The target is a winged helix-turn-helix domain-containing protein from Amycolatopsis.

Target sequence: MTDVIERTPSQEPVVRVQGLEMNLRTGKVRLRGEAVHLTPTEFRLLRMLMLNPNRVSPGWLLERALGGDSRKVRFYVGRLRRKLGDRHHVLIRTAHGAGYRLAGRTASP

Starting nanobody sequence: QVQLVESGGGLVQAGGSLRLSCAASGYTISNLSFGWYRQAPGKERELVAGILDSGSITYYADSVKGRFTISRDNAKNTVYLQMNSLKPEDTAVYYCAAVDSRGAGGSYWGQGTQVTVSS

Predicted complex (target, then binder):
Amino acid sequence: MTDVIERTPSQEPVVRVQGLEMNLRTGKVRLRGEAVHLTPTEFRLLRMLMLNPNRVSPGWLLERALGGDSRKVRFYVGRLRRKLGDRHHVLIRTAHGAGYRLAGRTASP
Amino acid sequence: QVQLVESGGGLVQAGGSLRLSCAASGYTISNLSFGWYRQAPGKERELVAGILDSGSITYYADSVKGRFTISRDNAKNTVYLQMNSLKPEDTAVYYCAAVDSRGAGGSYWGQGTQVTVSS
């Protein structure tokens, strides 16, 4: 990884995907304007998904976000889905045998 | 119908080097994220290195950090594992595996290539 210079040219460190808004500096998360409280572990997992929108994050990548325990990925994805009201798994999609994907793009609708 | 074929394994003295290749056919690797796994006899398969489809993130197991380097060459549709300073405990069958980053699910695995490091 050599591209330290090329960054999203953001004056605010905010990532937006499918109604989710995450402030990378403050750790504040909103879904369609409503605040969502995440634990540090849940925040790290969501951040990884939001920085790779609409592409599968492989299981090994998500394990890194959770301290290396593969069994915890499914558990924390479940917790995240509940806190985001994603009961039908349409925001965080499972790619069976591969990983998870946050549906959508970083650009606003 | 992605097919992955590993090559470059063999017998090497401790301290030596090998470069493994994982050639893909039937699909461009630009949409695949890869992992190199190894399995020694009687042990569970373990991930030793990973590389995201963009190439922007790599991962290394602690046991191989500083000695192994994963890389990708999209033009040759191939992923590599450069293994330096090899140790007898690196002896294993090495597999490359890929997942499609576009959300289809599933994974693809090569047949494996044997690496044997003699003392």
């Amino acid at each position: 990884m050599t591209d330290v210079i090329e960054r999203t040219p953001s004056q605010e460190p905010v990532v937006r995907v499918q109604g989710l808004e995450m402030n990378l500096r403050t750790g504040k998360v909103r879904l369609r304007g409503e605040a969502v409280h995440l634990t540090p572990t849940e925040f790290r997992l969501l951040r990884m998904l939001m920085l790779n929108p609409n592409r599968v994050s492989p299981g090994w990548l998500l394990e890194r976000a959770l301290g290396g325990d593969s069994r915890k990925v499914r558990f924390y994805v479940g917790r995240l889905r509940r806190k985001l009201g994603d009961r039908h798994h349409v925001l965080i999609r499972t790619a069976h045998g591969a990983g998870y994907r946050l549906a959508g793009r970083t650009a606003s609708p | 119908q992605v097919q992955l074929v590993e090559s470059g394994g063999g017998l090497v003295q401790a301290g030596g080097s090998l470069r493994l290749s994982c050639a893909a056919s039937g699909y461009t690797i630009s949409n695949l994220s890869f992992g190199w796994y190894r399995q020694a006899p009687g042990k569970e398969r373990e991930l030793v290195a990973g590389i995201l489809d963009s190439g922007s993130i790599t991962y290394y197991a602690d046991s191989v950090k500083g000695r192994f380097t994963i890389s990708r060459d999209n033009a040759k549709n191939t992923v590599y594992l450069q293994m330096n300073s090899l140790k007898p405990e690196d002896t294993a069958v090495y597999y490359c595996a890929a997942v499609d980053s576009r959300g289809a699910g599933g994974s693809y695995w090569g047949q494996g290539t044997q690496v044997t490091v003699s003392s």

All structures and effects on binding described here are computed predictions, not measurements.

The binder bearing S33->Y is predicted to fall far short of its parent, the starting nanobody. In CDR1, S33 only grazes target P58. Tyrosine packs against target V56 and P58 and hydrogen-bonds to the V56 backbone, while the binder's T58 backbone gains a bond to target R64. However, binder N31, I57 and V99 lose their contacts with target R55, L61 and P58, respectively. The ring probably makes room for itself by displacing the rest of the interface.

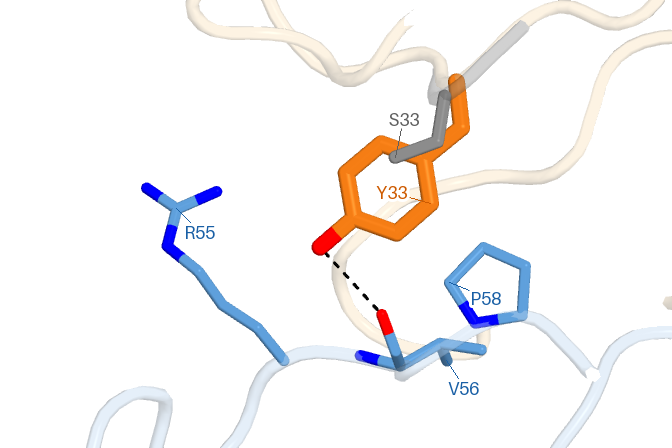
S33->Y beside target R55, V56 and P58, with the old side chain in gray, the new one in orange and target residues in blue. In every panel, a dashed line is a polar contact in that particular model; some don't hold up in repeat predictions, and the text doesn't count them.

Set against the parent, the S30->T mutant is predicted to be about equal. Serine brushes target R55, and threonine makes no lasting contact, so this CDR1 position seems to contribute little. The parent is retained.

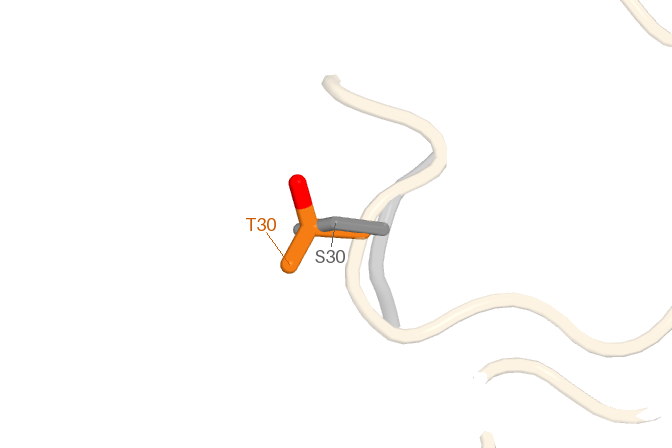
S30->T, with no target residue near enough to be drawn.

Following S33->D, the nanobody is expected to bind far more weakly. No reliable bound arrangement emerges, so there are no new contacts to inspect. A carboxylate near the nonpolar target P58 may lose hydration without finding a partner.

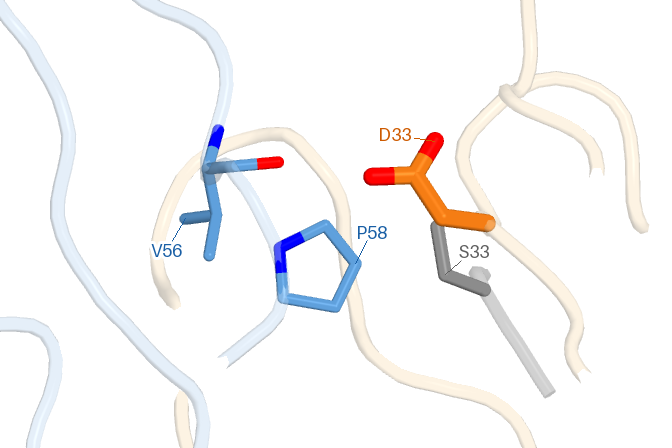
S33->D beside target V56 and P58.

All told, the variant with G55->S, I57->A and G103->S has far weaker predicted binding, and it cannot be placed on the target with confidence. Alanine lacks the reach that lets binder I57 pack against target L61, and replacing glycines may strain CDR2 or CDR3. Any of the three mutations could be responsible.

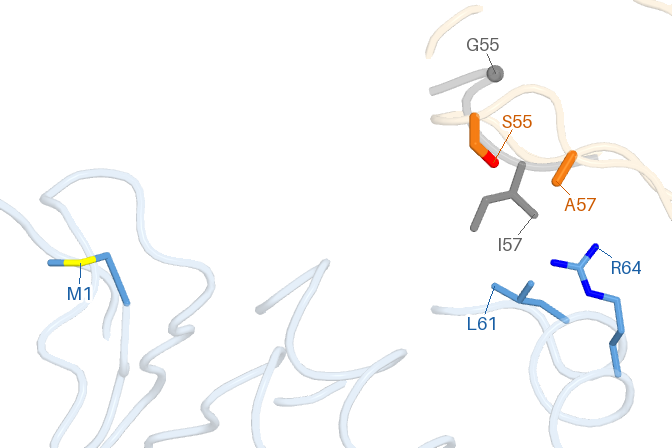
I57->A and G55->S with target M1, L61 and R64.

The binder bearing G55->Y, R102->Q and G105->Q is predicted to underperform the parent badly. In the parent, G55 has no stable contact, R102 skims target V56 and R101, and G105 skims target A95, H96 and A98. These light contacts do not explain why the mutant lacks a well-defined complex.

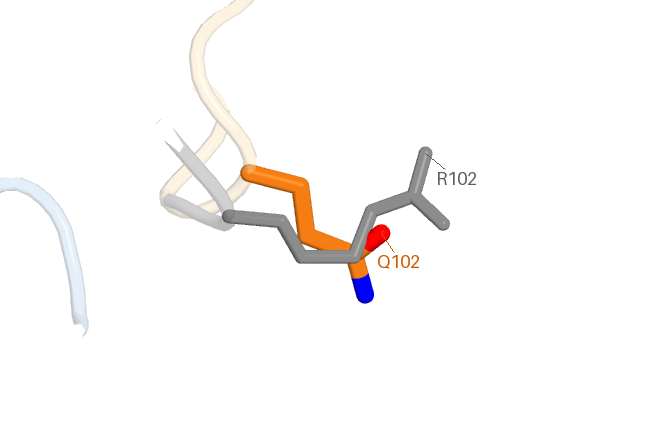
R102->Q, with no target residue within drawing range.

Compared with the parent, V99->M is computed to be much worse. In CDR3, valine rests against both target P58 and A98. Methionine keeps only A98, and binder S101 stops packing against target R55. A compact, branched side chain appears to fit here better than a long, flexible one, although both are hydrophobic.

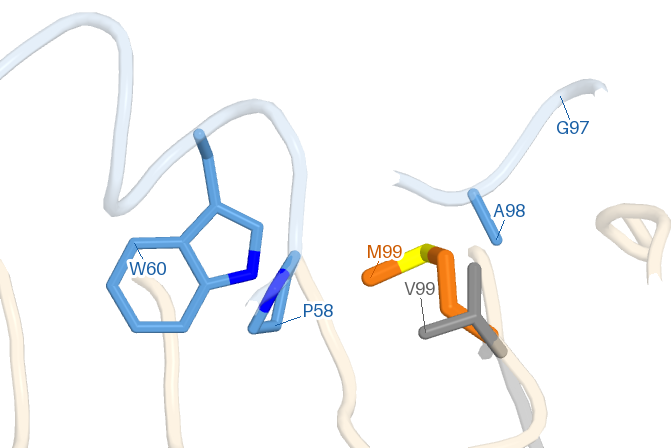
V99->M among target P58, W60, G97 and A98.

Following L52->N, D53->E and S107->N, predicted binding drops sharply, and the binder's placement becomes uncertain. Asparagine puts a polar amide where L52 meets target P58 and L61, and glutamate lengthens the side chain that forms a salt bridge with target R55. Binder S107 only brushes target G97. Lost hydrophobic packing is a plausible cause, but it is not tested alone.

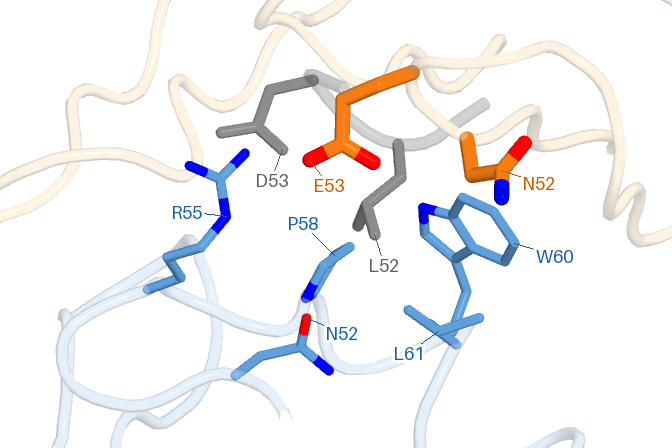
L52->N and D53->E with target N52, R55, P58, W60 and L61.

Overall, the D53->H variant is predicted to bind more strongly, and it becomes the parent. The salt bridge to target R55 gives way to packing against that same arginine, and binder R102 now packs there too. An imidazole ring can lie against a flat guanidinium group and costs less to dehydrate than a carboxylate, which may outweigh the lost charge pair.

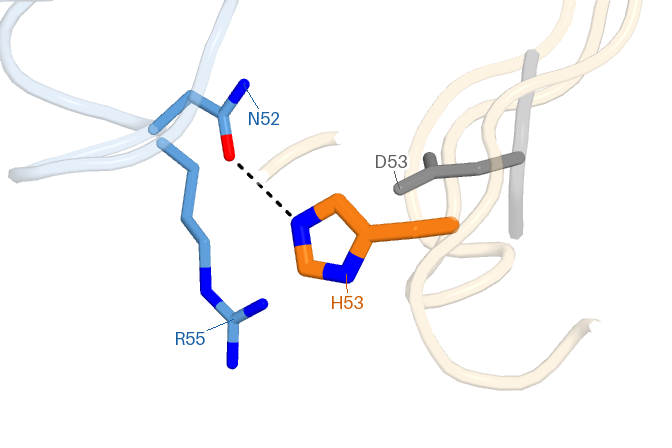
D53->H beside target N52 and R55.

The binder bearing I51->R is predicted to underperform the new parent. Both side chains only graze target W60, but binder N31 and S101 lose their hydrogen bonds to target R55, and binder L52 leaves target L61. Arginine may act indirectly, by shifting the binding loops.

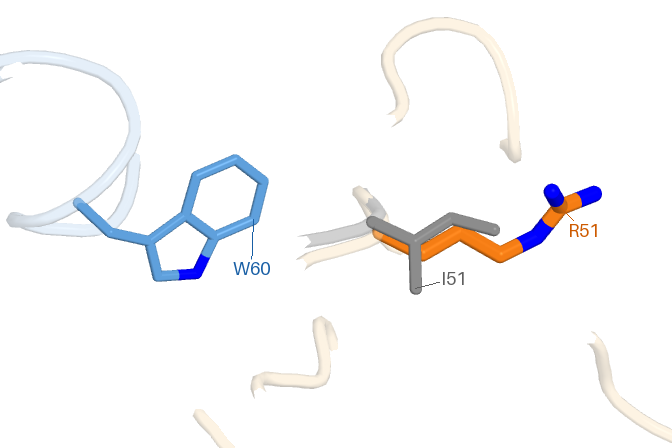
I51->R near target W60.

Against the parent, S101->R is computed to fare far worse. In CDR3, serine both hydrogen-bonds to and packs against target R55, while its backbone pairs with that of target V56. The mutant has no dependable binding mode, perhaps because a long, positive side chain crowds and repels target R55.

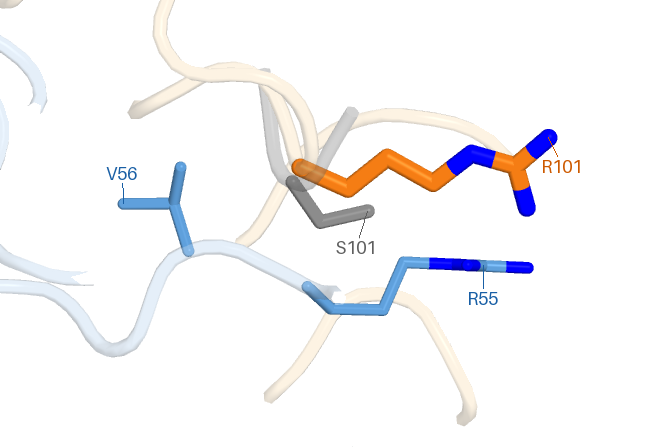
S101->R beside target R55 and V56.

Following I51->L, T58->Q and S101->T, the nanobody is expected to bind more weakly. Leucine still brushes target W60, and threonine preserves the contacts of S101. Q58, however, loses both the backbone bond to target I5 and the packing against target R7 that T58 makes in this parent. Binder G106 also loses its backbone bond to target H96, although binder S107 gains a bond to the backbone of target G97. The lost backbone pairings may explain the decline, but no single mutation can be blamed.

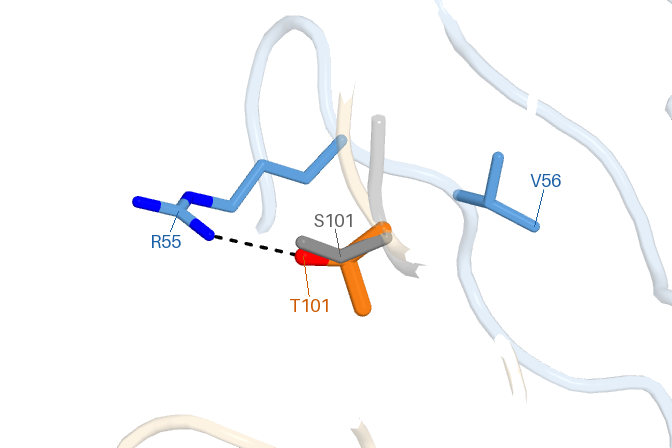
S101->T beside target R55 and V56.

All told, the G103->Y variant is modelled as binding far more weakly. Glycine lightly touches target V56 and A95, whereas tyrosine grazes only V56. Binder L52 and H53 also lose their packing against target L61 and R55, respectively, suggesting that bulk at this point in CDR3 unseats CDR2.

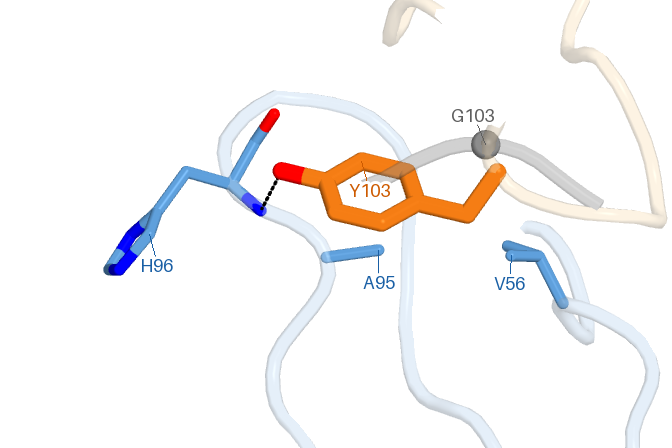
G103->Y with target V56, A95 and H96.

The binder bearing S33->P, S101->P and G106->S is predicted to trail the parent by a wide margin, with no convincing complex. The parent's S101 and G106 pair backbone to backbone with target V56 and H96, and its S33 brushes target P58. Two prolines and the loss of a glycine may restrict the loop shapes that these contacts need.

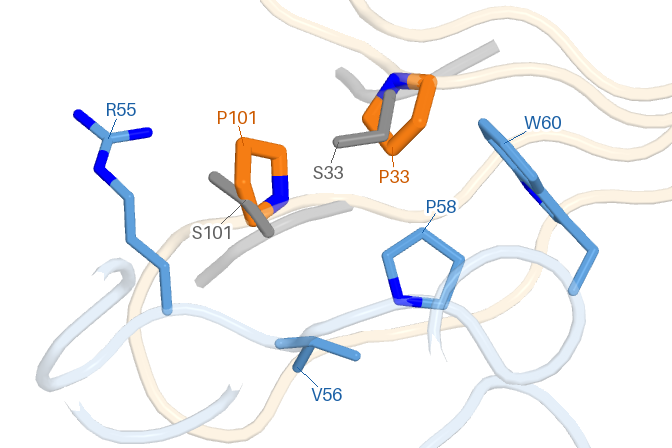
S101->P and S33->P with target R55, V56, P58 and W60.

Set against the parent, the combination of I51->V, Y59->F and G105->D is predicted to come out ahead, and all three are carried forward. Valine, like isoleucine, just reaches target W60. Phenylalanine gives up tyrosine's hydrogen bond to target R64 but still packs against target D3, V4, W60 and R64, so the ring seems to matter more than the hydroxyl. Where glycine only skimmed the surface, D105 packs against target H96 and hydrogen-bonds to its backbone. This new contact could explain the gain, though the mutations are not separated.

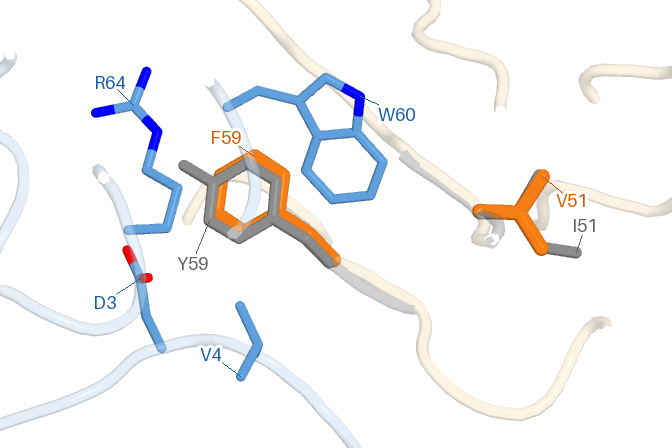
Y59->F and I51->V with target D3, V4, W60 and R64.

Following S33->A, F34->Y and G106->K, computed binding is far weaker, and no trustworthy complex forms. In the current parent, S33 packs against target P58, F34 grazes target W60, and G106 pairs with the backbone of target H96. Lysine might distort that pairing, but the two CDR1 mutations could matter as much.

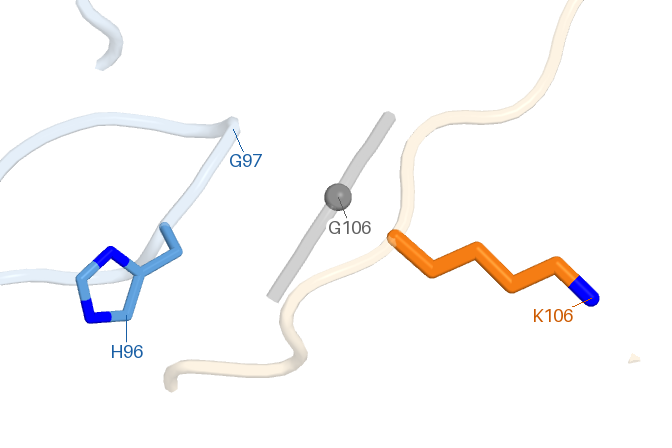
G106->K beside target H96 and G97.

Taken together, S33->W, L52->M and T58->W give a variant expected to bind far more weakly, with its position unresolved. All three replace working residues: S33 lies against target P58, L52 against target N52, P58 and L61, and T58 along target I5 and R7. Crowding by tryptophan would be consistent with the result for S33->Y.

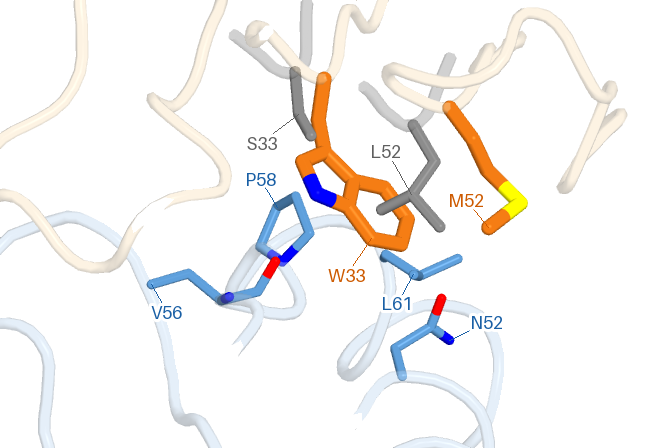
S33->W and L52->M with target N52, V56, P58 and L61.

The binder bearing N31->Y, G55->D and S56->Y is predicted to underperform the parent greatly. None of the new residues holds a steady contact. The hydrogen bond from N31 to target R55 disappears, as does the backbone bond from S56 to target R7. Binder I57 also leaves target E6 and L61, and binder F59 leaves target D3, suggesting that CDR2 separates from the target's N-terminal segment.

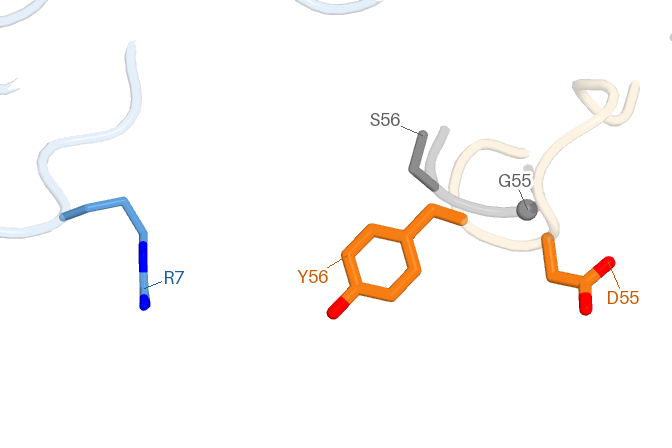
S56->Y and G55->D near target R7.

Relative to the parent, S101->P alone is computed to be far worse, with no reliable bound structure. Proline has neither a hydroxyl nor a backbone NH, so it probably cannot reproduce serine's bonding to target R55 and V56. This mutation may also have been enough to undo the earlier triple mutant that contains it.

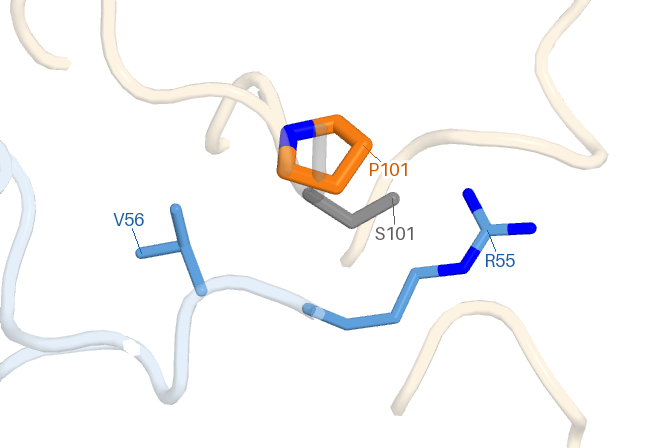
S101->P beside target R55 and V56.

The best design carries I51->V, D53->H, Y59->F and G105->D. It is predicted to bind far better than the starting nanobody, and its interface is modelled with confidence.

Final sequence: QVQLVESGGGLVQAGGSLRLSCAASGYTISNLSFGWYRQAPGKERELVAGVLHSGSITFYADSVKGRFTISRDNAKNTVYLQMNSLKPEDTAVYYCAAVDSRGADGSYWGQGTQVTVSS

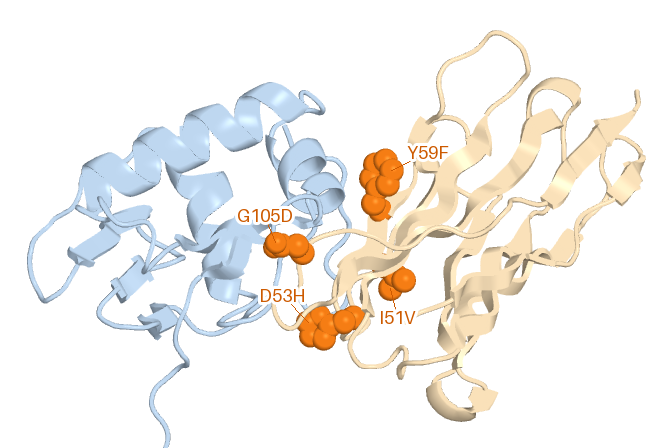
The final complex, with the target in pale blue, the binder in pale orange and side chains that differ from the start as orange spheres.

The predictions favor a binder that surrounds target R55 with small hydrogen-bonding side chains at N31 and S101, and with histidine rather than aspartate at position 53, the only gain traced to a single mutation. The target's nonpolar patch of P58, W60 and L61 is met by hydrophobic binder residues L47, L52, I57 and V99, an aromatic ring at position 59 and a small serine at position 33.

They also favor intact backbone pairing, from binder S56, T58, S101 and G106 to target R7, I5, V56 and H96, respectively, with binder D105 adding a bond to target H96. The changes to avoid in the binder are bulk or negative charge at position 33, arginine at 51, methionine at 99, arginine or proline at 101, and a large ring at 103.